Designing a minibinder against pleckstrin homology domain-containing family J member 1

The starting design is a helical minibinder of 94 residues with no well-defined position on its target, pleckstrin homology domain-containing family J member 1. Every structure and binding effect here is computed, and none is measured in an experiment.

Target sequence: MRYNEKELRALSRQPAEMAAELGMRGPKKGSVVKRRLVKLVVNFLFYFRTDEAEPLGALLLERCRVSQEEPSAFSISFLEDPERKYHFECCGQEQCQAWVEALRRARWGSDSLEVMSICGKASSSTGMRSRR

Starting binder sequence: DLSFLNFSPESAFLMALRANVYDNRALRRFLYGYGRDNFSSREYRRFKRFMKAMRRALRELRASGGSPEAKRRFRRAARRFRRFLERLYRRRRQ

Structure prediction before any mutation:
């Protein structure tokens, strides 16, 4: 299935929940850490060359794990493709923690408490089936 | 490369919820463009109707100050939309 690239590019230009210049390395063998403008919009993580308005790519934060690897570094990996792992380097521990928290909240299926409250999904089950 | 991004029906539904609950026009335009490019004309018309029904139910929910009846109507609209997306994605994966 294909996204409409025009609309996706337009979304990348919307006000971000969080944005920063980070070190970023992709999953390809031999890839190196490069400086990227990284921008969280809803559940998309866009990344850009620092001097360009067009995104290099985007990650959809779905079925993924966000892990703090070091005090100032985190990774994003995807449950159905474990080799697809992205590494990010922050300038300090506070920035790293803020990014990890924001990315975990952007993951879907469990973390939109405000929306779930409107939809009437209070924690009515005491249960193991309600996930956050 | 942006052209190969996929997302689940769960993610599509939650994006639609966020777009409508928070009135995010860019996210709505993204979803409408996605539907236009990936759904048949009949499917796309149904998708638009579900989006509108959700927005209408949400407006009524807000106007009522969150009445139990309006909450039930919104939940019904949202559930029907979710099931539509699940069926649509299942067909596409075959």
């Amino acid at each position: 299935m294909r996204y409409n690239e025009k609309e996706l590019r337009a979304l990348s230009r919307q006000p971000a929940e969080m944005a920063a210049e980070l070190g970023m390395r992709g999953p390809k063998k031999g890839s190196v850490v490069k400086r990227r403008l990284v921008k969280l919009v809803v559940n998309f993580l866009f990344y850009f060359r620092t001097d360009e308005a067009e995104p290099l790519g985007a990650l959809l934060l779905e079925r993924c794990r966000v892990s703090q690897e070091e005090p100032s570094a985190f990774s994003i990996s995807f449950l159905e493709d474990p080799e697809r792992k992205y590494h990010f380097e922050c300038c300090g521990q506070e920035q790293c923690q803020a990014w990890v928290e924001a990315l975990r909240r952007a993951r879907w299926g469990s973390d939109s408490l405000e929306v779930m409250s409107i939809c009437g999904k209070a924690s009515s089950s005491t249960g193991m089936r309600s996930r956050r | 490369d942006l052209s190969f991004l996929n997302f689940s029906p769960e993610s599509a539904f939650l994006m639609a919820l966020r777009a409508n609950v928070y009135d995010n026009r860019a996210l709505r335009r993204f979803l409408y463009g996605y539907g236009r490019d990936n759904f048949s004309s009949r499917e796309y018309r149904r998708f638009k109707r579900f989006m509108k029904a959700m927005r209408r139910a949400l407006r009524e929910l807000r106007a009522s100050g969150g009445s139990p009846e309006a909450k039930r109507r919104f939940r019904r609209a949202a559930r029907r939309f979710r099931r539509f997306l699940e069926r649509l994605y299942r067909r596409r994966r075959q």

Each candidate carries one or more binder mutations and is compared with the parent sequence, the best design up to that point.

If you try F4D and M15L in the binder, what do you anticipate for binding?

Prediction: An improvement. The binder now takes a defined pose. L15, in its first helix, rests against target V42 and F44, a nonpolar patch that plausibly suits leucine, while loop residue D4 makes no lasting contact. Neither mutation is tested alone, and both enter the parent sequence.

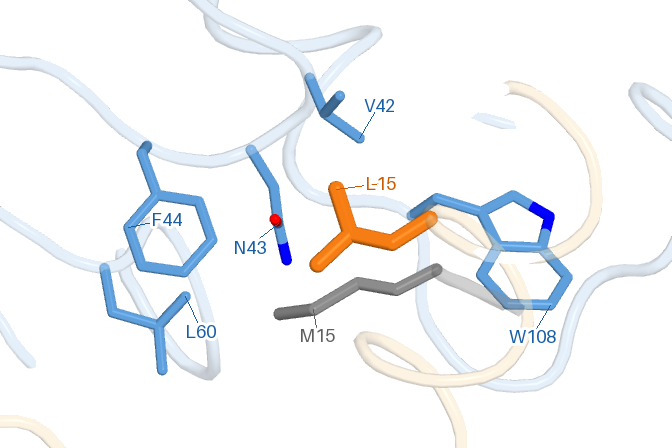
M15L beside target V42, F44 and L60, with the old side chain gray, the new one orange and target residues blue. Here and below, any dashes link polar atoms that lie close in one sampled model; the description keeps to bonds found in a majority of the models.

How would you summarise the binding consequence of Y34K with R75T?

Prediction: Greatly reduced binding. In the parent, Y34 of the second helix lies against target M1 and Y3, while R75 of the fourth only grazes target M116. The candidate has no reliable pose. Trading an aromatic ring for a charge beside those nonpolar surfaces seems the likelier cause.

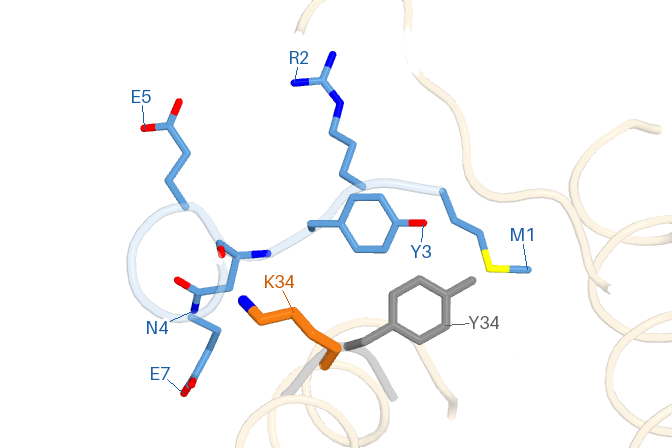
Y34K laid onto the parent's pose, near target M1, R2 and Y3.

In which direction do F7L, L27V and Y89H push binding?

Prediction: Nowhere; it stays about level. Binder loop residue F7 leans on target Y3 and L60, whereas leucine only brushes F44 and L60. Valine at binder position 27 scarcely reaches target L11 and V42, and H89 loses tyrosine's faint touch on target M1. These thinner contacts do not explain the even result, and the parent stays.

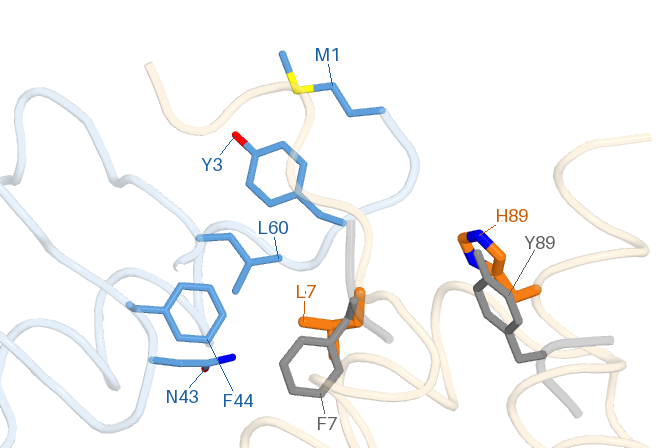
F7L and Y89H with target M1, Y3, F44 and L60.

What is the expected binding outcome of S8F, F30I and F74W?

Prediction: Probably much weaker binding. The parent's S8 hydrogen-bonds to target E62, its F30 nestles among target Y3, E7, L8 and L11, and its F74 meets target V115. With a hydroxyl removed and two nonpolar side chains reshaped, no clear pose survives. Any of the three could be responsible.

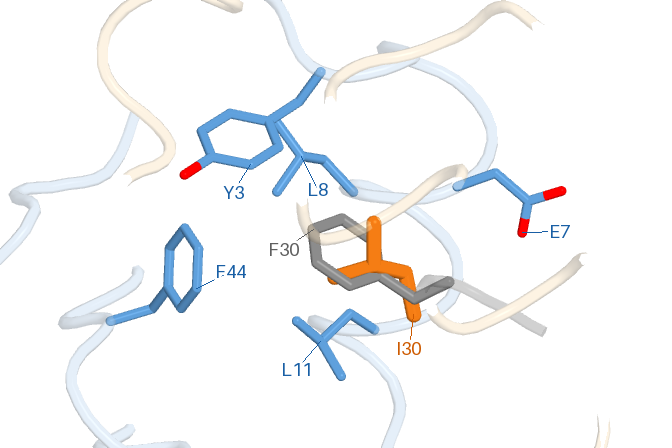
F30I laid onto the parent's pose, among target Y3, E7, L8 and L11.

Suppose you try L2R and S11L: what happens to binding?

Prediction: A steep decline. Binder L2 sits against target E5, L8 and G57, and binder S11 hydrogen-bonds to target N43. Arginine may fit the partly nonpolar site poorly, and leucine's side chain cannot hydrogen-bond. The candidate finds no settled placement and is dropped.

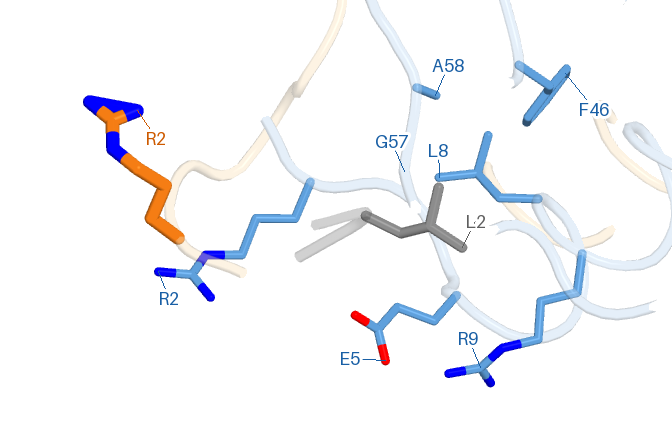
L2R laid onto the parent's pose, near target E5, L8 and G57.

What is the binding consequence of L27Y?

Prediction: Enhanced binding. Leucine at this second-helix position touches target L11 and V42. Tyrosine keeps both and also reaches target Q14 and V41, so the larger ring appears to cover surface that leucine and valine leave open. L27Y joins the parent sequence.

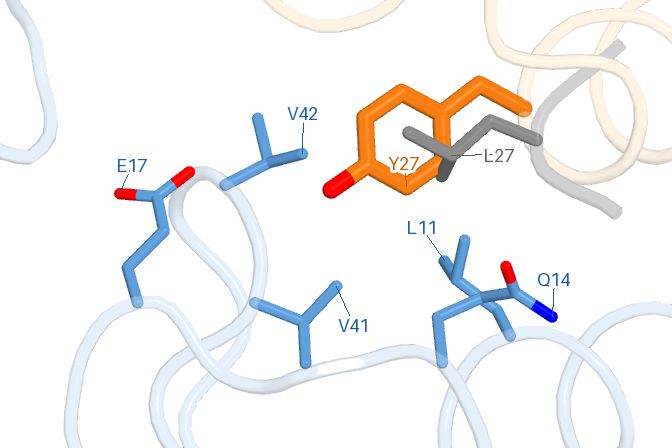
L27Y with target L11, Q14, V41 and V42.

Which way does R18H move binding?

Prediction: It stays roughly put. In the first helix, R18 forms salt bridges with target E17 and E114 and rests on V42. Histidine keeps only the V42 contact, suggesting that the bridges add little in this pose. The parent retains arginine.

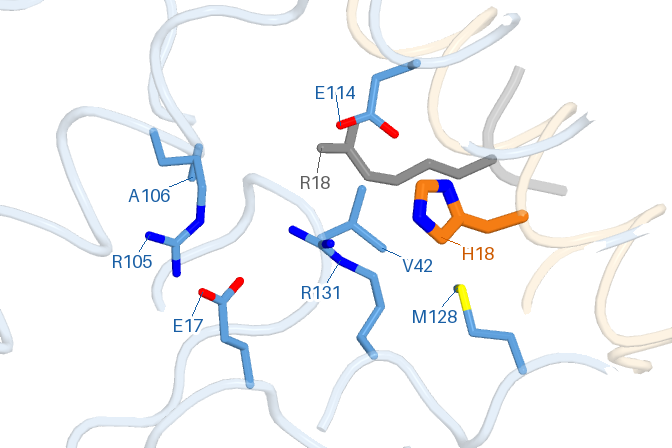
R18H with target E17, V42 and E114.

What binding outcome do you expect from L2F with F7L?

Prediction: Probably diminished binding. Both mutations alter the binder's opening loop, where L2 meets target E5, L8 and G57, and F7 meets target Y3 and L60. The pose becomes uncertain. Since F7L appears in an earlier neutral candidate, suspicion leans toward the bulkier F2, though it is not isolated.

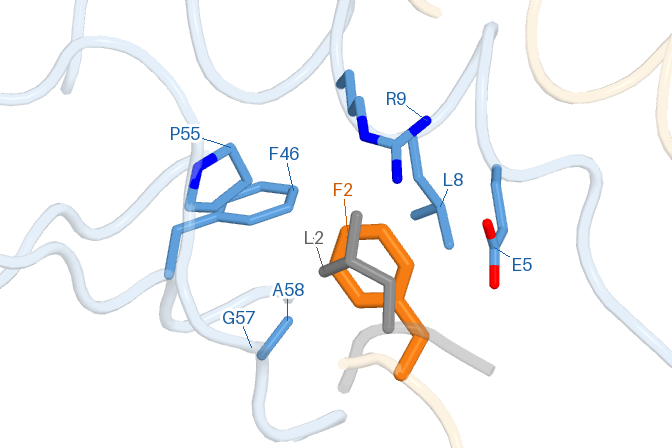
L2F with target E5, L8 and G57.

If you introduce D1P, Y22T and G33A, what do you anticipate?

Prediction: A large improvement. Binder D1 holds a negative charge near target E5; proline removes it and lightly touches target R2, E5 and L56. Binder T22 gives up tyrosine's hydrogen bond to target E114 and skims V42. Binder A33 meets target N4 and E7, where glycine has no steady contact.

The pose shifts, bringing binder L14 against target E62 and S110, and binder R18 against target N43. Less repulsion and a helix-favoring alanine may both help, but their shares cannot be separated. All three mutations are carried forward.

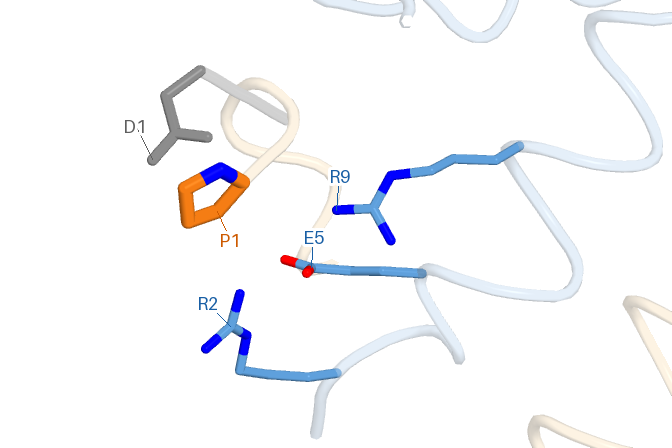
D1P near target R2, E5 and R9, with the old binder laid onto the new pose.

How would you sum up the effect of L2F, R28L and L61V?

Prediction: Reduced binding. Binder F2 spreads over more surface and gains a backbone hydrogen bond to target Y3, while position 28 stays out of contact. In the third helix, V61 meets target I118 instead of M116 and C119. The binder shifts, losing contacts of its F7, L14 and R18, which may outweigh the local gain.

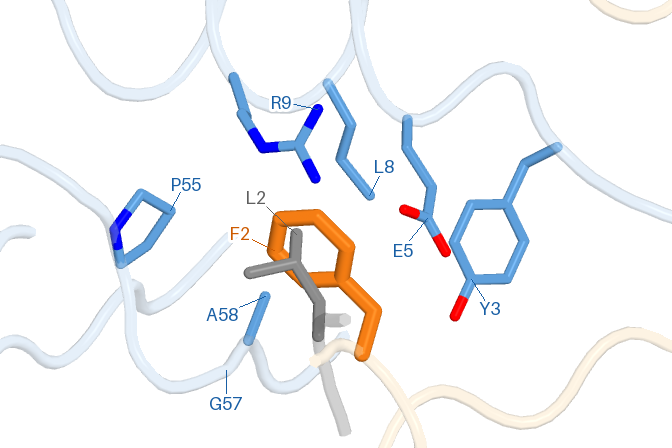
L2F with target Y3, L8, P55 and A58.

In which direction does Y89F push binding?

Prediction: Sharply downward. Y89, in the fourth helix, lies against target M1, but phenylalanine holds no steady contact here. The pose moves, placing binder E10 near the like-charged target E62 and parting binder R18 from target N43 and W108. The hydroxyl may favor the parent's current pose; the tolerated Y89H belongs to an earlier one.

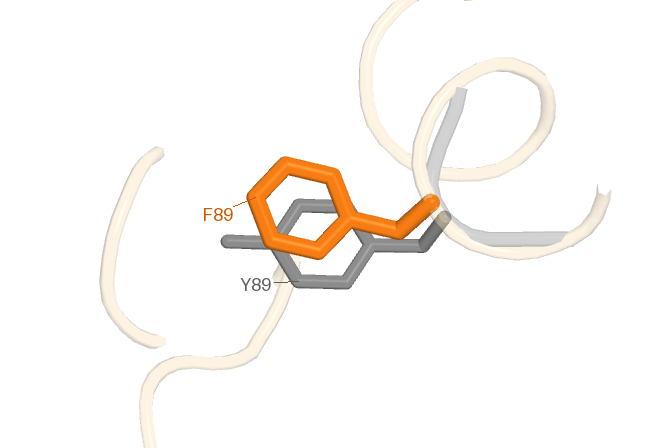
Y89F with the old binder laid onto the new pose and no target residue close enough to draw.

What is the expected outcome of P1N, N24W and G65N?

Prediction: Probably greatly diminished binding. Among these binder loop positions, N1 gains a backbone hydrogen bond with target L56, W24 keeps asparagine's contact with target V42, and N65 loses a slight touch on target G120. These changes explain little, although contacts with target N43, W108 and S110 lapse elsewhere.

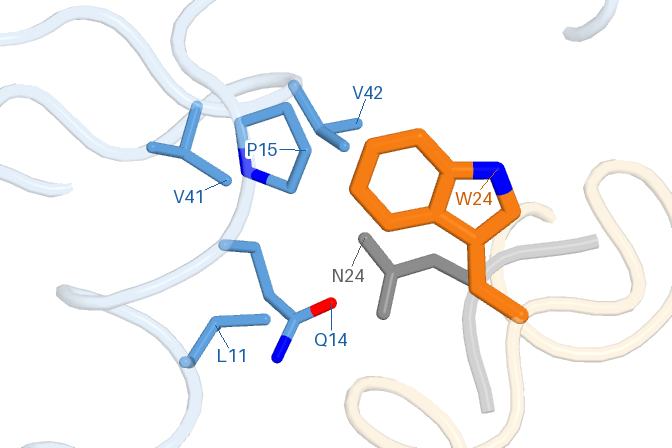
N24W with target Q14, V41 and V42.

What would you anticipate on trying E10K, L15N and R62N?

Prediction: A decline. Binder K10 settles against target S110, which glutamate only brushes, and binder position 62 still grazes target C119. Binder N15 exchanges leucine's packing against target F44 and L60 for a hydrogen bond to N43. That loss of nonpolar contact is a plausible cause, though untested alone.

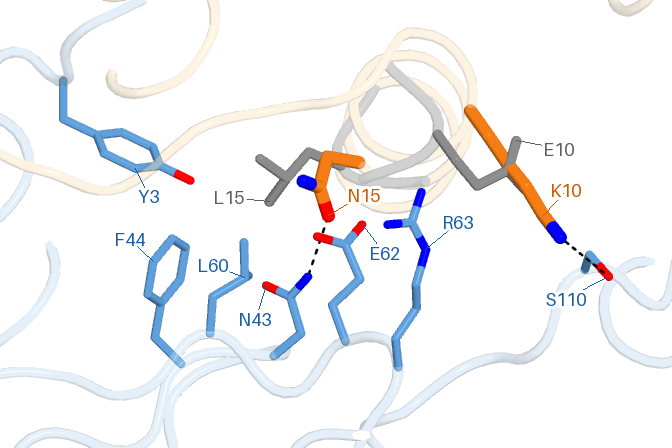
L15N and E10K with target N43, F44, L60 and S110.

What does N38M mean for binding?

Prediction: Reduced binding. N38, in the second helix, touches target M1 and hydrogen-bonds to the backbone of target R2. Methionine rests against R2 without that bond, suggesting that a short polar side chain suits this backbone better.

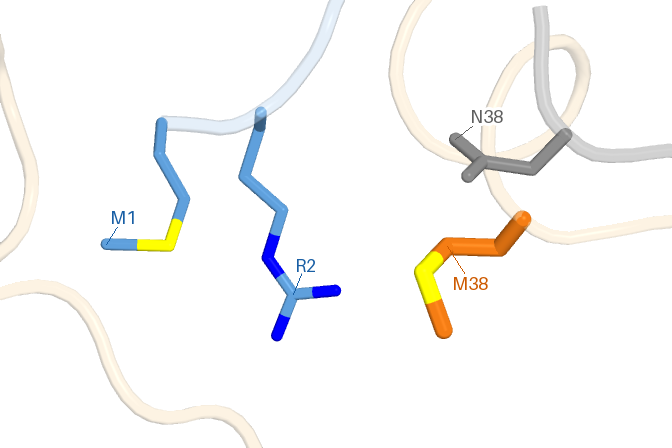
N38M with target M1 and R2.

Where do L17M, A26I and Y89F take binding?

Prediction: Far downward. Binder M17 keeps the contact with target V115, while the larger I26 meets target A10 and Q14 instead of L11 and Q14. Binder F89 does reach target M1 this time, yet the pose again shifts to put binder E10 near target E62. Y89F could account for the drop, perhaps through that shared rearrangement.

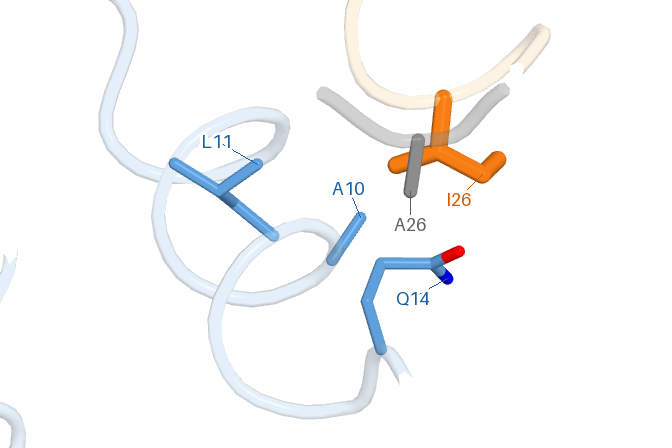
A26I with target A10, L11 and Q14.

What binding outcome is expected of F30Y?

Prediction: Probably much weaker binding. F30, in the second helix, fits among target Y3, E7, L8 and F44. Tyrosine keeps E7 and L8 and gains L11, but loses both aromatic partners. The pose shifts, and binder L5 and F7 also leave target Y3. The site seems to accommodate an added hydroxyl poorly.

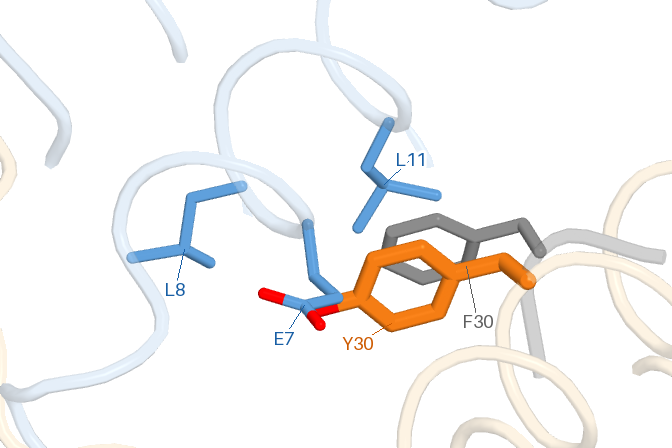
F30Y near target E7, L8 and L11, with the old binder laid onto the new pose.

The best design overall carries D1P, F4D, M15L, Y22T, L27Y and G33A. It is predicted to bind far better than the start, with a confidently modelled interface.

Final binder sequence: PLSDLNFSPESAFLLALRANVTDNRAYRRFLYAYGRDNFSSREYRRFKRFMKAMRRALRELRASGGSPEAKRRFRRAARRFRRFLERLYRRRRQ

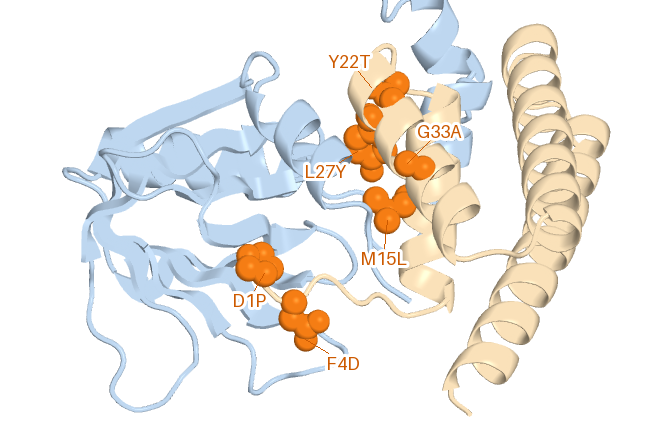
The final complex, with the target pale blue, the binder pale orange and side chains that differ from the start as orange spheres.

The predictions favor a binder that covers the nonpolar surface formed by target Y3, L8, L11, V42, F44 and L60. Binder L2, L5, F7, L15, Y27 and F30 do this work. Single mutations support tyrosine at 27 and phenylalanine at 30, while the case for leucine at 2 and 15 rests on combined changes.

Around the target's first residues, the favored binder has Y34, a hydrogen-bonding N38 and Y89, with alanine at 33 and an uncharged proline at 1 arriving together alongside T22. Elsewhere, binder R18 forms a salt bridge with target E62, and nonpolar binder L17, L58, L61 and F74 cover target V115, M116 and C119.

The predictions discourage adding a hydroxyl at binder position 30, removing one at 89, or losing the hydrogen bond at 38. More tentatively, they disfavor a polar residue at 15, bulk or charge at 2, lysine at 34, and acidic side chains close to target E5 or E62. Extra contact at one position is best judged by what happens to the rest of the interface.